# Fitting a nanobody to a Streptomyces homeobox domain-containing protein

This site posed a problem of mixed chemistry. Greasy side chains, which favor burial, lay beside charged groups, histidines and loop backbone, which need polar partners once water is displaced. The target was a homeobox domain-containing protein from Streptomyces, possibly just one domain of it, and the binder was a 124-residue nanobody. All structures and binding effects here came from computation rather than measurement.

Target sequence: MRCDLCGTFSTPGSQIHALVADSSAVYGQDPLLDGRRILTACSPQHLAELQHHYRQRPFVDVELWAGKVALALQRHPGGLSTRQLAQKTGLTVSQVEHAVIWRHENHPAPPPIEPAD

Starting nanobody: DVQLVESGGGLVQPGGSLRLSCAYSGSSFTFYTIDWYRQAPGKERELVAGINTGGGSGADSTNYADSVKGRFTISRDSAKNTVYLQMNSLKPEDTAVYYCNAFVSKGEIFALYWGQGTQVTVSS

A model of the two together, with the target as the first chain:
Amino acid sequence: MRCDLCGTFSTPGSQIHALVADSSAVYGQDPLLDGRRILTACSPQHLAELQHHYRQRPFVDVELWAGKVALALQRHPGGLSTRQLAQKTGLTVSQVEHAVIWRHENHPAPPPIEPAD
Amino acid sequence: DVQLVESGGGLVQPGGSLRLSCAYSGSSFTFYTIDWYRQAPGKERELVAGINTGGGSGADSTNYADSVKGRFTISRDSAKNTVYLQMNSLKPEDTAVYYCNAFVSKGEIFALYWGQGTQVTVSS
């Protein structure tokens, strides 16, 4: 594992972590973390700098919805309707519709690659 | 069904150039975006450059990651159903697998498609 600020590698358990709001963050394995980024740092000073950096970023709700839609589409080759997307993501149909419109004009971060079990 | 086929990757020295191609097919689909992403070992996949087609009408618009602006150019030849990424002034940090990605619809169905990827290695 490496520090998100300086890139220093360390063994598991020697690093410290925090959660920050981040509308670009979508997780395949733990959707309760969606809209949050796990920060990993080698020191309290570096963690504080990372937290400060992310707190200055605007949170954009529709960006998060678009990320959830993208992950659902990645998991379902051949595509999904807006109703199916709402079912798979837990979003309302209206939220899905806004996410699709936003996605036509924007290029969100791709969803994470799910690790093999 | 949609197919995206990348080509043009290879080994190149720092300062060199490569041109990547993404041939896309799916005549019954509307293509909204056709983008290049890259993934270096141990890193998350990141956007490099993208084209918004406006659903096939009007002029294309383009977007670039800050790290490639001024060095990379994305373009589309709609007659050939191909998107190009011209990569100039290549650096070792550009080493990655480059993927073509498309956001599309057919009727009420929306889909994301990925190509297989093409390796770009910048090394002396």
């Amino acid at each position: 594992m490496r520090c998100d600020l300086c890139g220093t590698f360390s063994t598991p358990g020697s690093q410290i972590h925090a959660l920050v709001a981040d509308s670009s963050a979508v997780y395949g394995q733990d959707p309760l973390l969606d809209g949050r980024r796990i920060l990993t740092a080698c020191s309290p000073q570096h963690l504080a700098e990372l937290q400060h950096h992310y707190r200055q970023r605007p949170f954009v709700d529709v960006e998060l919805w678009a990320g959830k839609v993208a992950l659902a589409l990645q998991r379902h080759p051949g595509g999904l309707s807006t109703r199916q997307l709402a079912q798979k993501t837990g979003l309302t149909v209206s939220q899905v519709e806004h996410a699709v419109i936003w996605r036509h004009e924007n290029h969100p971060a791709p969803p994470p690659i799910e690790p093999a079990d | 069904d949609v197919q995206l086929v990348e080509s043009g990757g290879g080994l190149v020295q720092p300062g060199g150039s490569l041109r990547l191609s993404c041939a896309y097919s799916g005549s019954s689909f509307t293509f909204y975006t056709i983008d290049w992403y890259r993934q270096a070992p141990g890193k998350e996949r990141e956007l490099v450059a993208g084209i918004n087609t406006g659903g096939g009408s009007g002029a294309d618009s383009t977007n670039y990651a800050d790290s490639v602006k001024g060095r990379f150019t994305i373009s589309r030849d709609s007659a050939k159903n191909t998107v190009y990424l011209q990569m100039n002034s290549l650096k070792p940090e550009d080493t990655a697998v480059y993927y073509c990605n498309a956001f599309v619809s057919k009727g009420e169905i929306f889909a994301l498609y990925w190509g297989q990827g093409t390796q770009v290695t910048v090394s002396s």

Numbering ran sequentially along each chain, not by an antibody scheme. In the starting model, the binder's CDR3 loop lay against the target's Leu73, Leu80 and Val100. Its CDR1, CDR2 and framework met the target stretch from Arg103 to Pro110. Each mutant carried changes to the binder and was compared with the working design, the best so far.

## Y32R and F110Y

Changing Tyr32 in CDR1 to arginine and Phe110 in CDR3 to tyrosine put this mutant ahead in the prediction. Arg32 lay against the target's His104, as tyrosine had. Tyr110 kept its backbone hydrogen bond to target Leu80 and its contacts with Thr82 and Val100, and also reached Leu73. The binder's Asn52 gained contact with His104, while its Thr33 lost a hydrogen bond to target Arg103. Fuller packing may have helped, though neither change was tested alone. Both entered the working design.

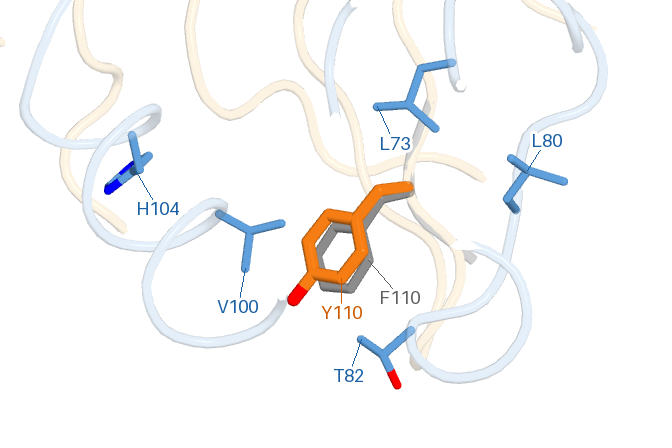
F110Y near target Leu73, Leu80, Thr82 and Val100, with the old side chain gray, the new one orange and target residues blue. Only one of the repeated predictions is pictured each time, with dashes for its possible hydrogen bonds; a bond that most other predictions lack is treated as absent in the text.

## I109T and A111G

With I109T and A111G, both in CDR3, the prediction stayed about level. Thr109 rested on the target's Gly79 and Leu80 just as isoleucine had, and position 111 only grazed the target either way. A smaller branched side chain apparently sufficed against this loop. Neither change was kept.

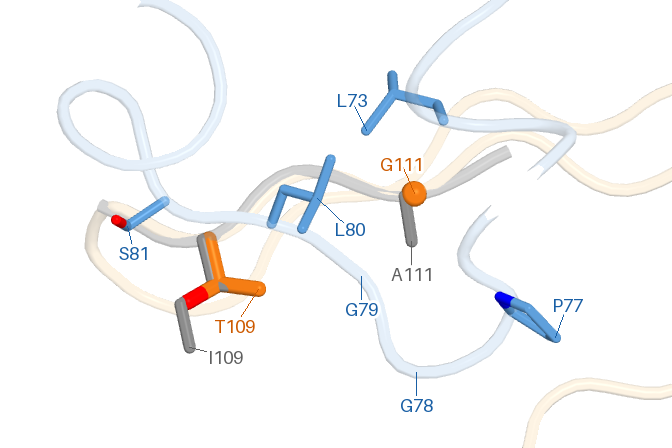
I109T and A111G beside target Leu73 and the Pro77 to Ser81 stretch.

## I51R and L112S

The mutant pairing I51R in CDR2 with L112S in CDR3 roughly tied by the score. Position 51 only brushed the target's His107 before and after. Leu112 had covered target Ala70, Leu73 and Arg103, whereas serine reached just Leu73, suggesting that the wider coverage was dispensable. The working design stood.

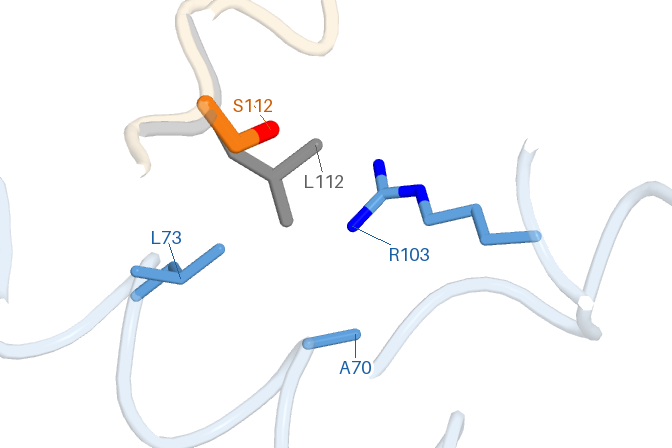
L112S facing target Ala70, Leu73 and Arg103.

## D35Y and G50E

D35Y in CDR1 and G50E in CDR2 together came out behind in the prediction. Asp35 had packed against and hydrogen-bonded to the target's His107; tyrosine bonded to the backbone of target Arg103 instead. Glu50 made only glancing contacts, and the binder's Thr33 lost touch with target His104 and His107. The added bulk may have crowded His107. The pair was dropped.

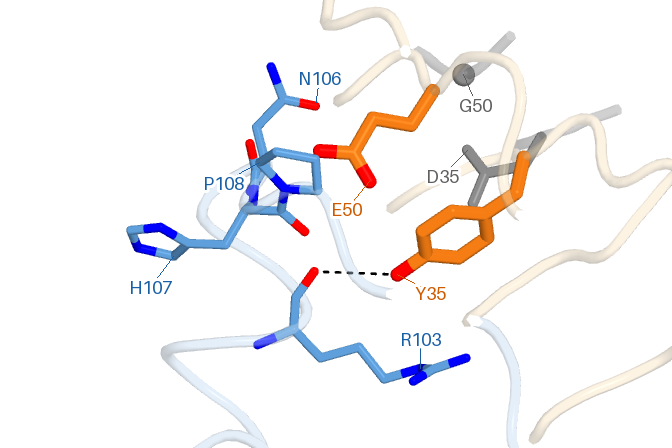
D35Y and G50E near target Arg103, Asn106, His107 and Pro108.

## D35S and L112F

A mutant carrying D35S and L112F was inferior by the score and was set aside. Ser35 preserved the hydrogen bond to target His107 but not the packing, and Phe112 touched the same residues as leucine. The binder's Arg32, Thr33 and Asn52 all lost interactions with target His104, which perhaps explained the decline.

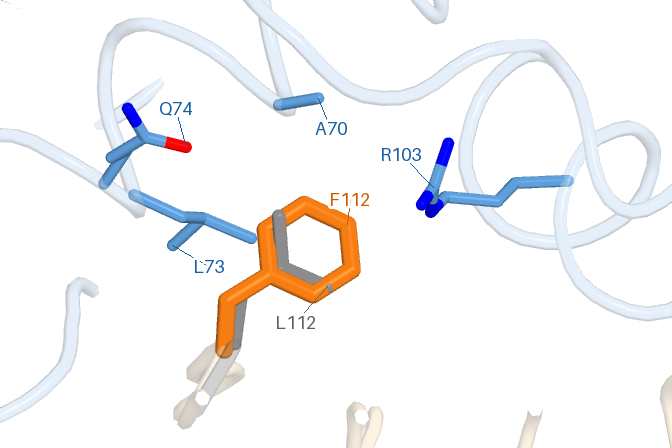
L112F beside target Ala70, Leu73, Gln74 and Arg103.

## E108I and A111T

The CDR3 changes E108I and A111T left the design behind in the prediction. Glu108 had shared a backbone hydrogen bond with target Thr82, which isoleucine lacked, while Thr111 settled against target Gly79. The binder's Asp35 traded its bond to target His107 for a salt bridge with Arg103. Side chains branched close to the backbone may have shifted the loop. Neither was retained.

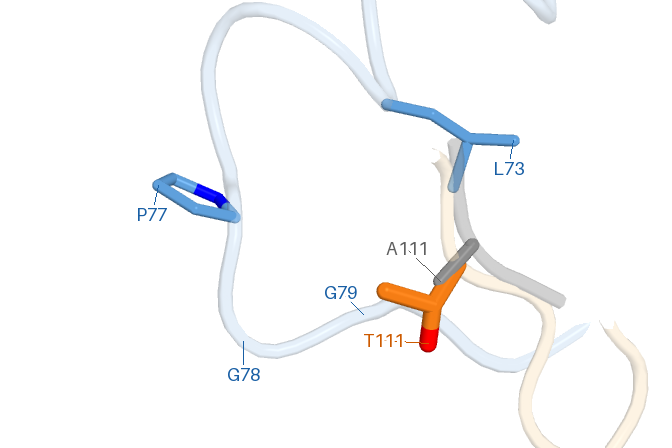
A111T near target Leu73, Pro77, Gly78 and Gly79.

## Y110L and Y113W

Y110L combined with Y113W, both in CDR3, made little difference by the score. Leu110 kept the backbone bond to target Leu80 and the packing on Leu73 and Val100, exchanging Thr82 for Leu85. Trp113 still lay on target Pro77 but lost tyrosine's hydrogen bond. Position 110 thus seemed able to work without an aromatic ring. The working design remained in place.

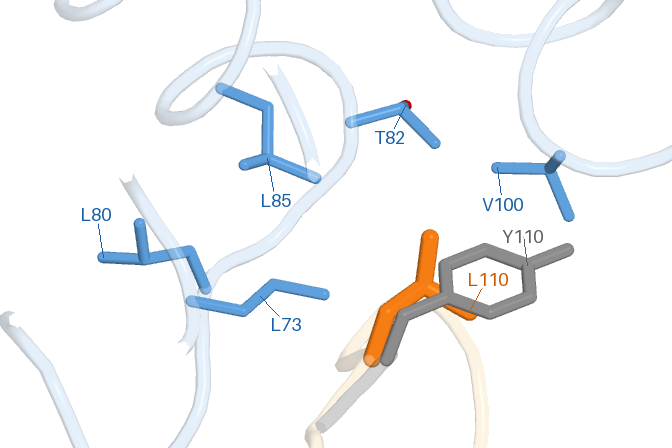
Y110L among target Leu73, Leu80, Thr82, Leu85 and Val100.

## D35H and N52T

The prediction was essentially unmoved by D35H together with N52T in CDR2. His35 left the target's His107 for Pro108. Thr52 still lay against target His104, without asparagine's hydrogen bonds. The contacts did not explain why these losses cost so little, but aspartate was evidently not indispensable at 35. This mutant was not adopted.

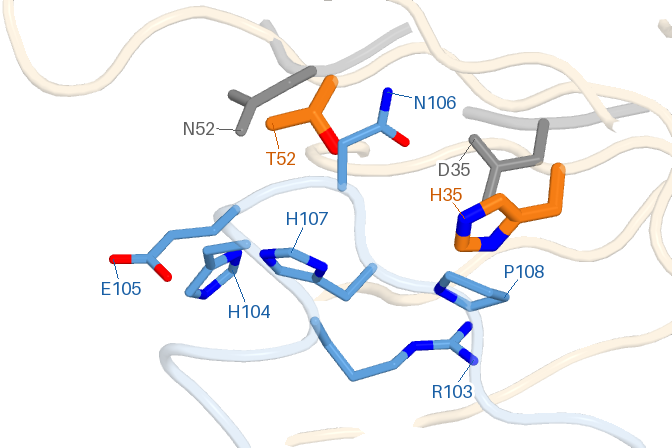
D35H and N52T along the target stretch from Arg103 to Pro108.

## F103L and Y110A

Making F103L and Y110A in CDR3 gave a mutant far inferior by the score. The binder's Phe103 had rested on target Val100 and Arg103, and Tyr110 on Leu73, Thr82 and Val100. The mutant could not be placed reliably, so its contacts were unknown. Shrinking both side chains plausibly hollowed out the hydrophobic center of the interface. Both changes were discarded.

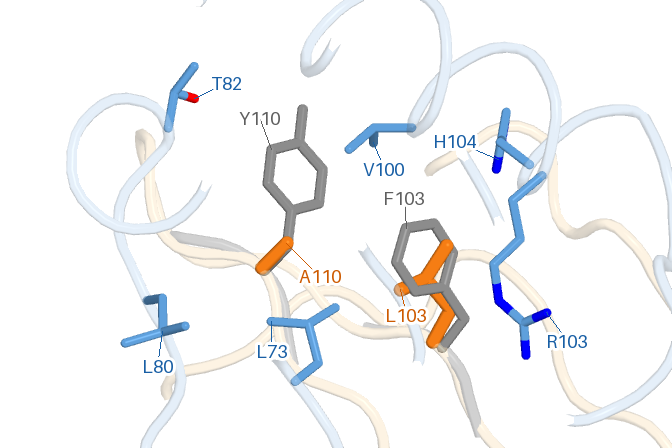
F103L and Y110A near target Leu73, Leu80, Thr82, Val100 and Arg103.

## G50L and I109P

G50L with I109P fell far behind in the prediction and was rejected. Gly50 had sat at the edge of target His107, and Ile109 against Gly79 and Leu80. No trustworthy binding arrangement emerged. Leucine may have lacked room, or proline may have distorted the backbone beside the binder's Tyr110 and its bond to target Leu80.

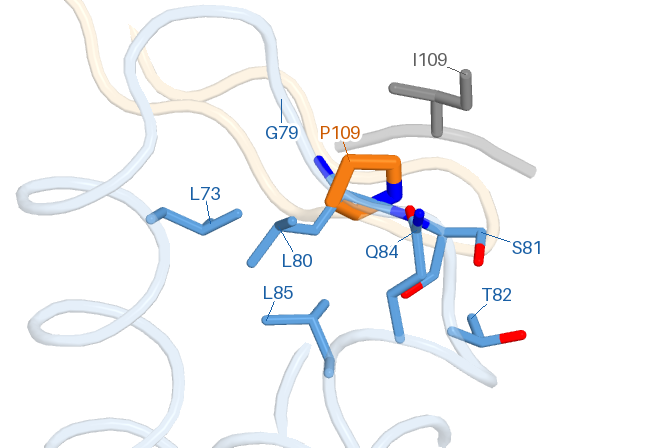
I109P, overlaid on the earlier design's pose, near target Gly79, Leu80, Ser81 and Thr82.

## N52T and G54R

The CDR2 pair N52T and G54R proved superior by the score. Gly54 had made no lasting contact, but arginine formed a salt bridge with the target's Glu105. Thr52 kept the packing and the hydrogen bond to the backbone of target His104, and gained a bond to His107. The binder's Thr53 backbone also bonded to His104. Since N52T had brought no gain alongside D35H, the new charge pair was a likely contributor, though it was never isolated. Both changes joined the working design.

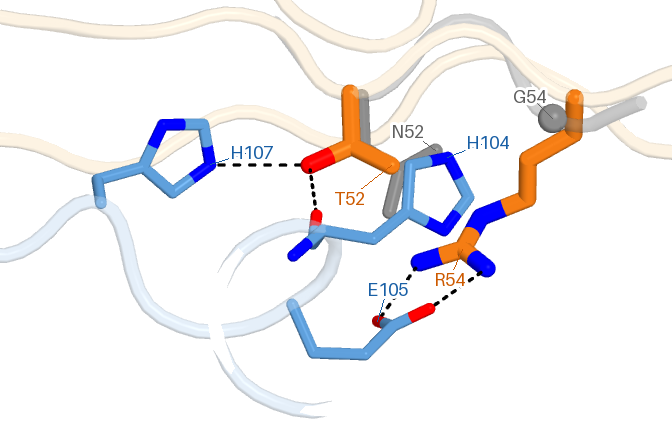
N52T and G54R facing target His104, Glu105 and His107.

## I51L and T52V

Introducing I51L and T52V put the mutant behind in the prediction. Position 51 remained peripheral. Valine resembles threonine in shape but lacks its hydroxyl, and Val52 lost the hydrogen bonds to target His104 and His107. The salt bridge from the binder's Arg54 also vanished, suggesting that a polar residue at 52 helped seat CDR2. The changes were not carried forward.

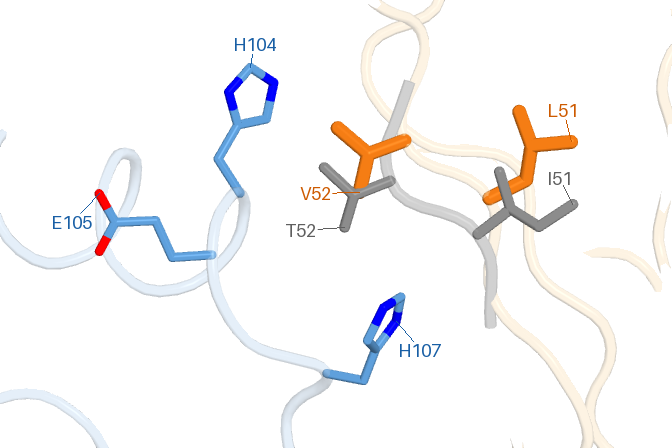
I51L and T52V near target His104, Glu105 and His107.

## F103L and L112Y

By the score, F103L with L112Y was far inferior. Leu103 merely skimmed the target's Val100 and Arg103, where phenylalanine had packed. Tyr112 kept leucine's contacts, reached target Gln74 and hydrogen-bonded to Arg103, yet the mutant was still rejected. Both mutants containing F103L had dropped sharply, which pointed to the lost ring without proving it responsible.

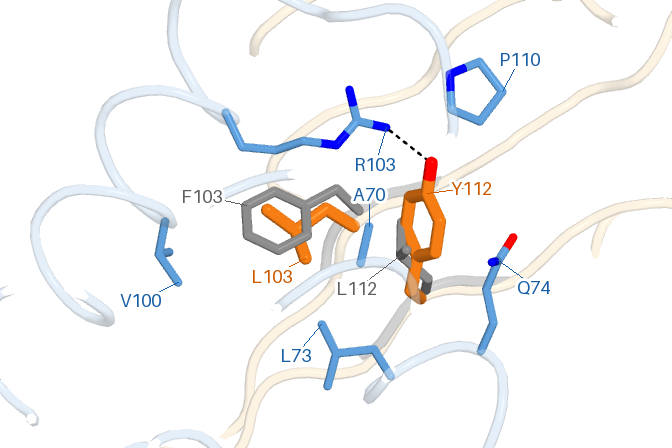
F103L and L112Y near target Ala70, Leu73, Gln74, Val100 and Arg103.

## F103Y and Y113E

The mutant with F103Y and Y113E came out behind in the prediction and was not kept. Tyr103 held phenylalanine's contacts and added target His104, while position 113 only grazed target Gly78 in either form. Farther away, the binder's Glu44 lost its salt bridge to target Arg37, and its Arg45 left target Pro110. The local contacts offered no clear explanation.

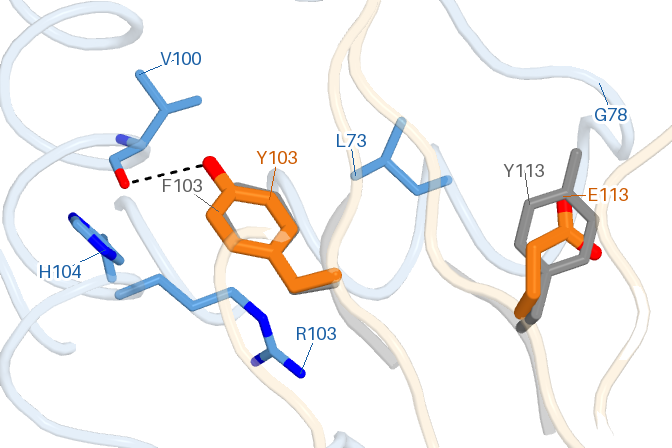
F103Y and Y113E near target Leu73, Gly78, Val100, Arg103 and His104.

## G50E and Y110F

Combining G50E with Y110F was inferior by the score. Phe110 reproduced tyrosine's contacts. Glu50 found no firm partner, and the binder's Thr33 and Asp35 lost interactions with target His107. Every mutant that enlarged Gly50 had declined, consistent with a shortage of room there, although each had another change. The working design was unaltered.

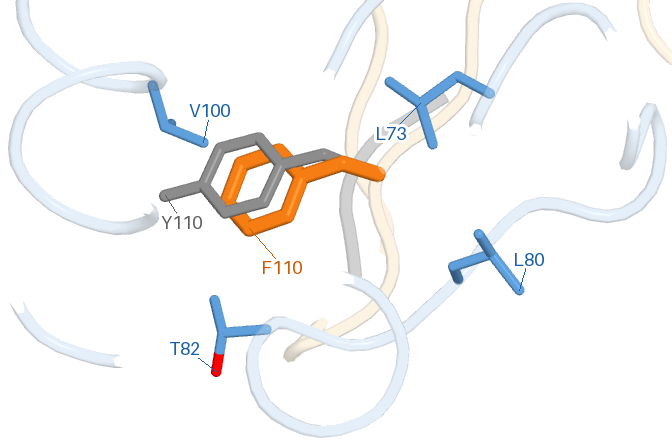
Y110F against target Leu73, Leu80, Thr82 and Val100.

## T33H and I109Y

T33H in CDR1 and I109Y in CDR3 landed behind in the prediction. His33 kept threonine's packing and added hydrogen bonds to the target backbone at Arg103, His104 and Asn106. However, the binder's Arg32 lost its bond to His104, and its Thr52 the bond to His107. Tyr109 shifted from target Gly79 toward Ser81. The new bonds may simply have displaced existing ones, and neither change was taken up.

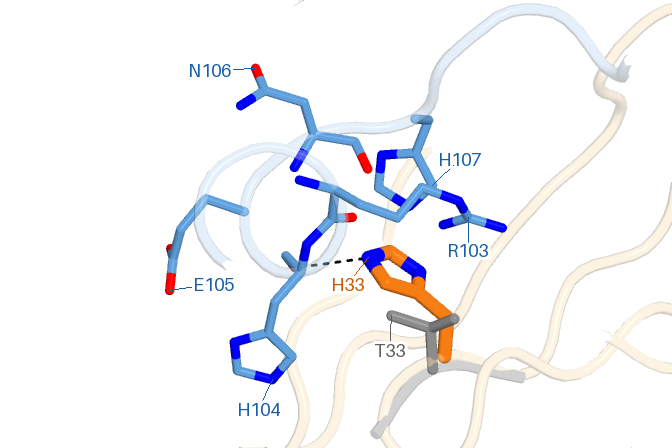
T33H beside the target stretch from Arg103 to His107.

## The resulting design

The best design carried Y32R, N52T, G54R and F110Y. It came out far ahead of the start in the prediction, with a confidently modelled interface.

Final nanobody: DVQLVESGGGLVQPGGSLRLSCAYSGSSFTFRTIDWYRQAPGKERELVAGITTRGGSGADSTNYADSVKGRFTISRDSAKNTVYLQMNSLKPEDTAVYYCNAFVSKGEIYALYWGQGTQVTVSS

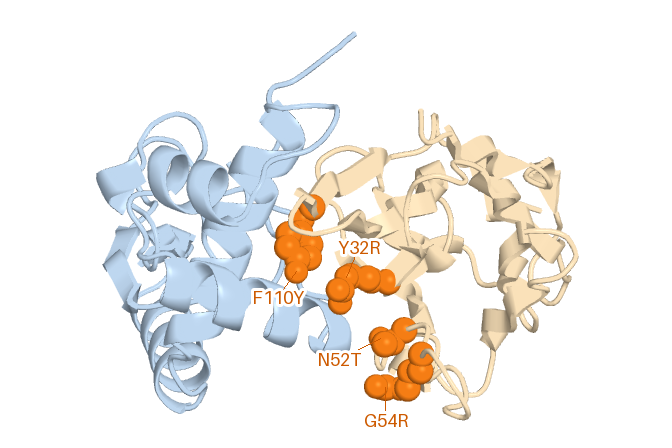
The whole final complex, with the target pale blue, the binder pale orange and side chains that differ from the start as orange spheres.

## What the predictions favored

Against the target's Leu73, Val100 and Arg103, the predictions favored phenylalanine at binder position 103 and a large, mostly hydrophobic side chain at 110, where tyrosine and leucine performed alike. Backbone hydrogen bonds from binder positions 108 and 110 fastened CDR3 to target Thr82 and Leu80. Position 109 accepted isoleucine or threonine, and 112 leucine or serine.

Around the target's His104 and His107, they favored compact polar binder residues (Thr33, Asp35 and Thr52), with Arg32 alongside and Arg54 opposite target Glu105. The framework's Tyr37, Arg45 and Trp114 covered target Pro110.

Changes to avoid, each inferred from paired changes, were enlarging Gly50, replacing Phe103, stripping Tyr110 to alanine, removing the polar group at 52, and placing proline at 109 or an aromatic ring at 109 or 112. Extra hydrogen bonds alone did not ensure better predicted binding.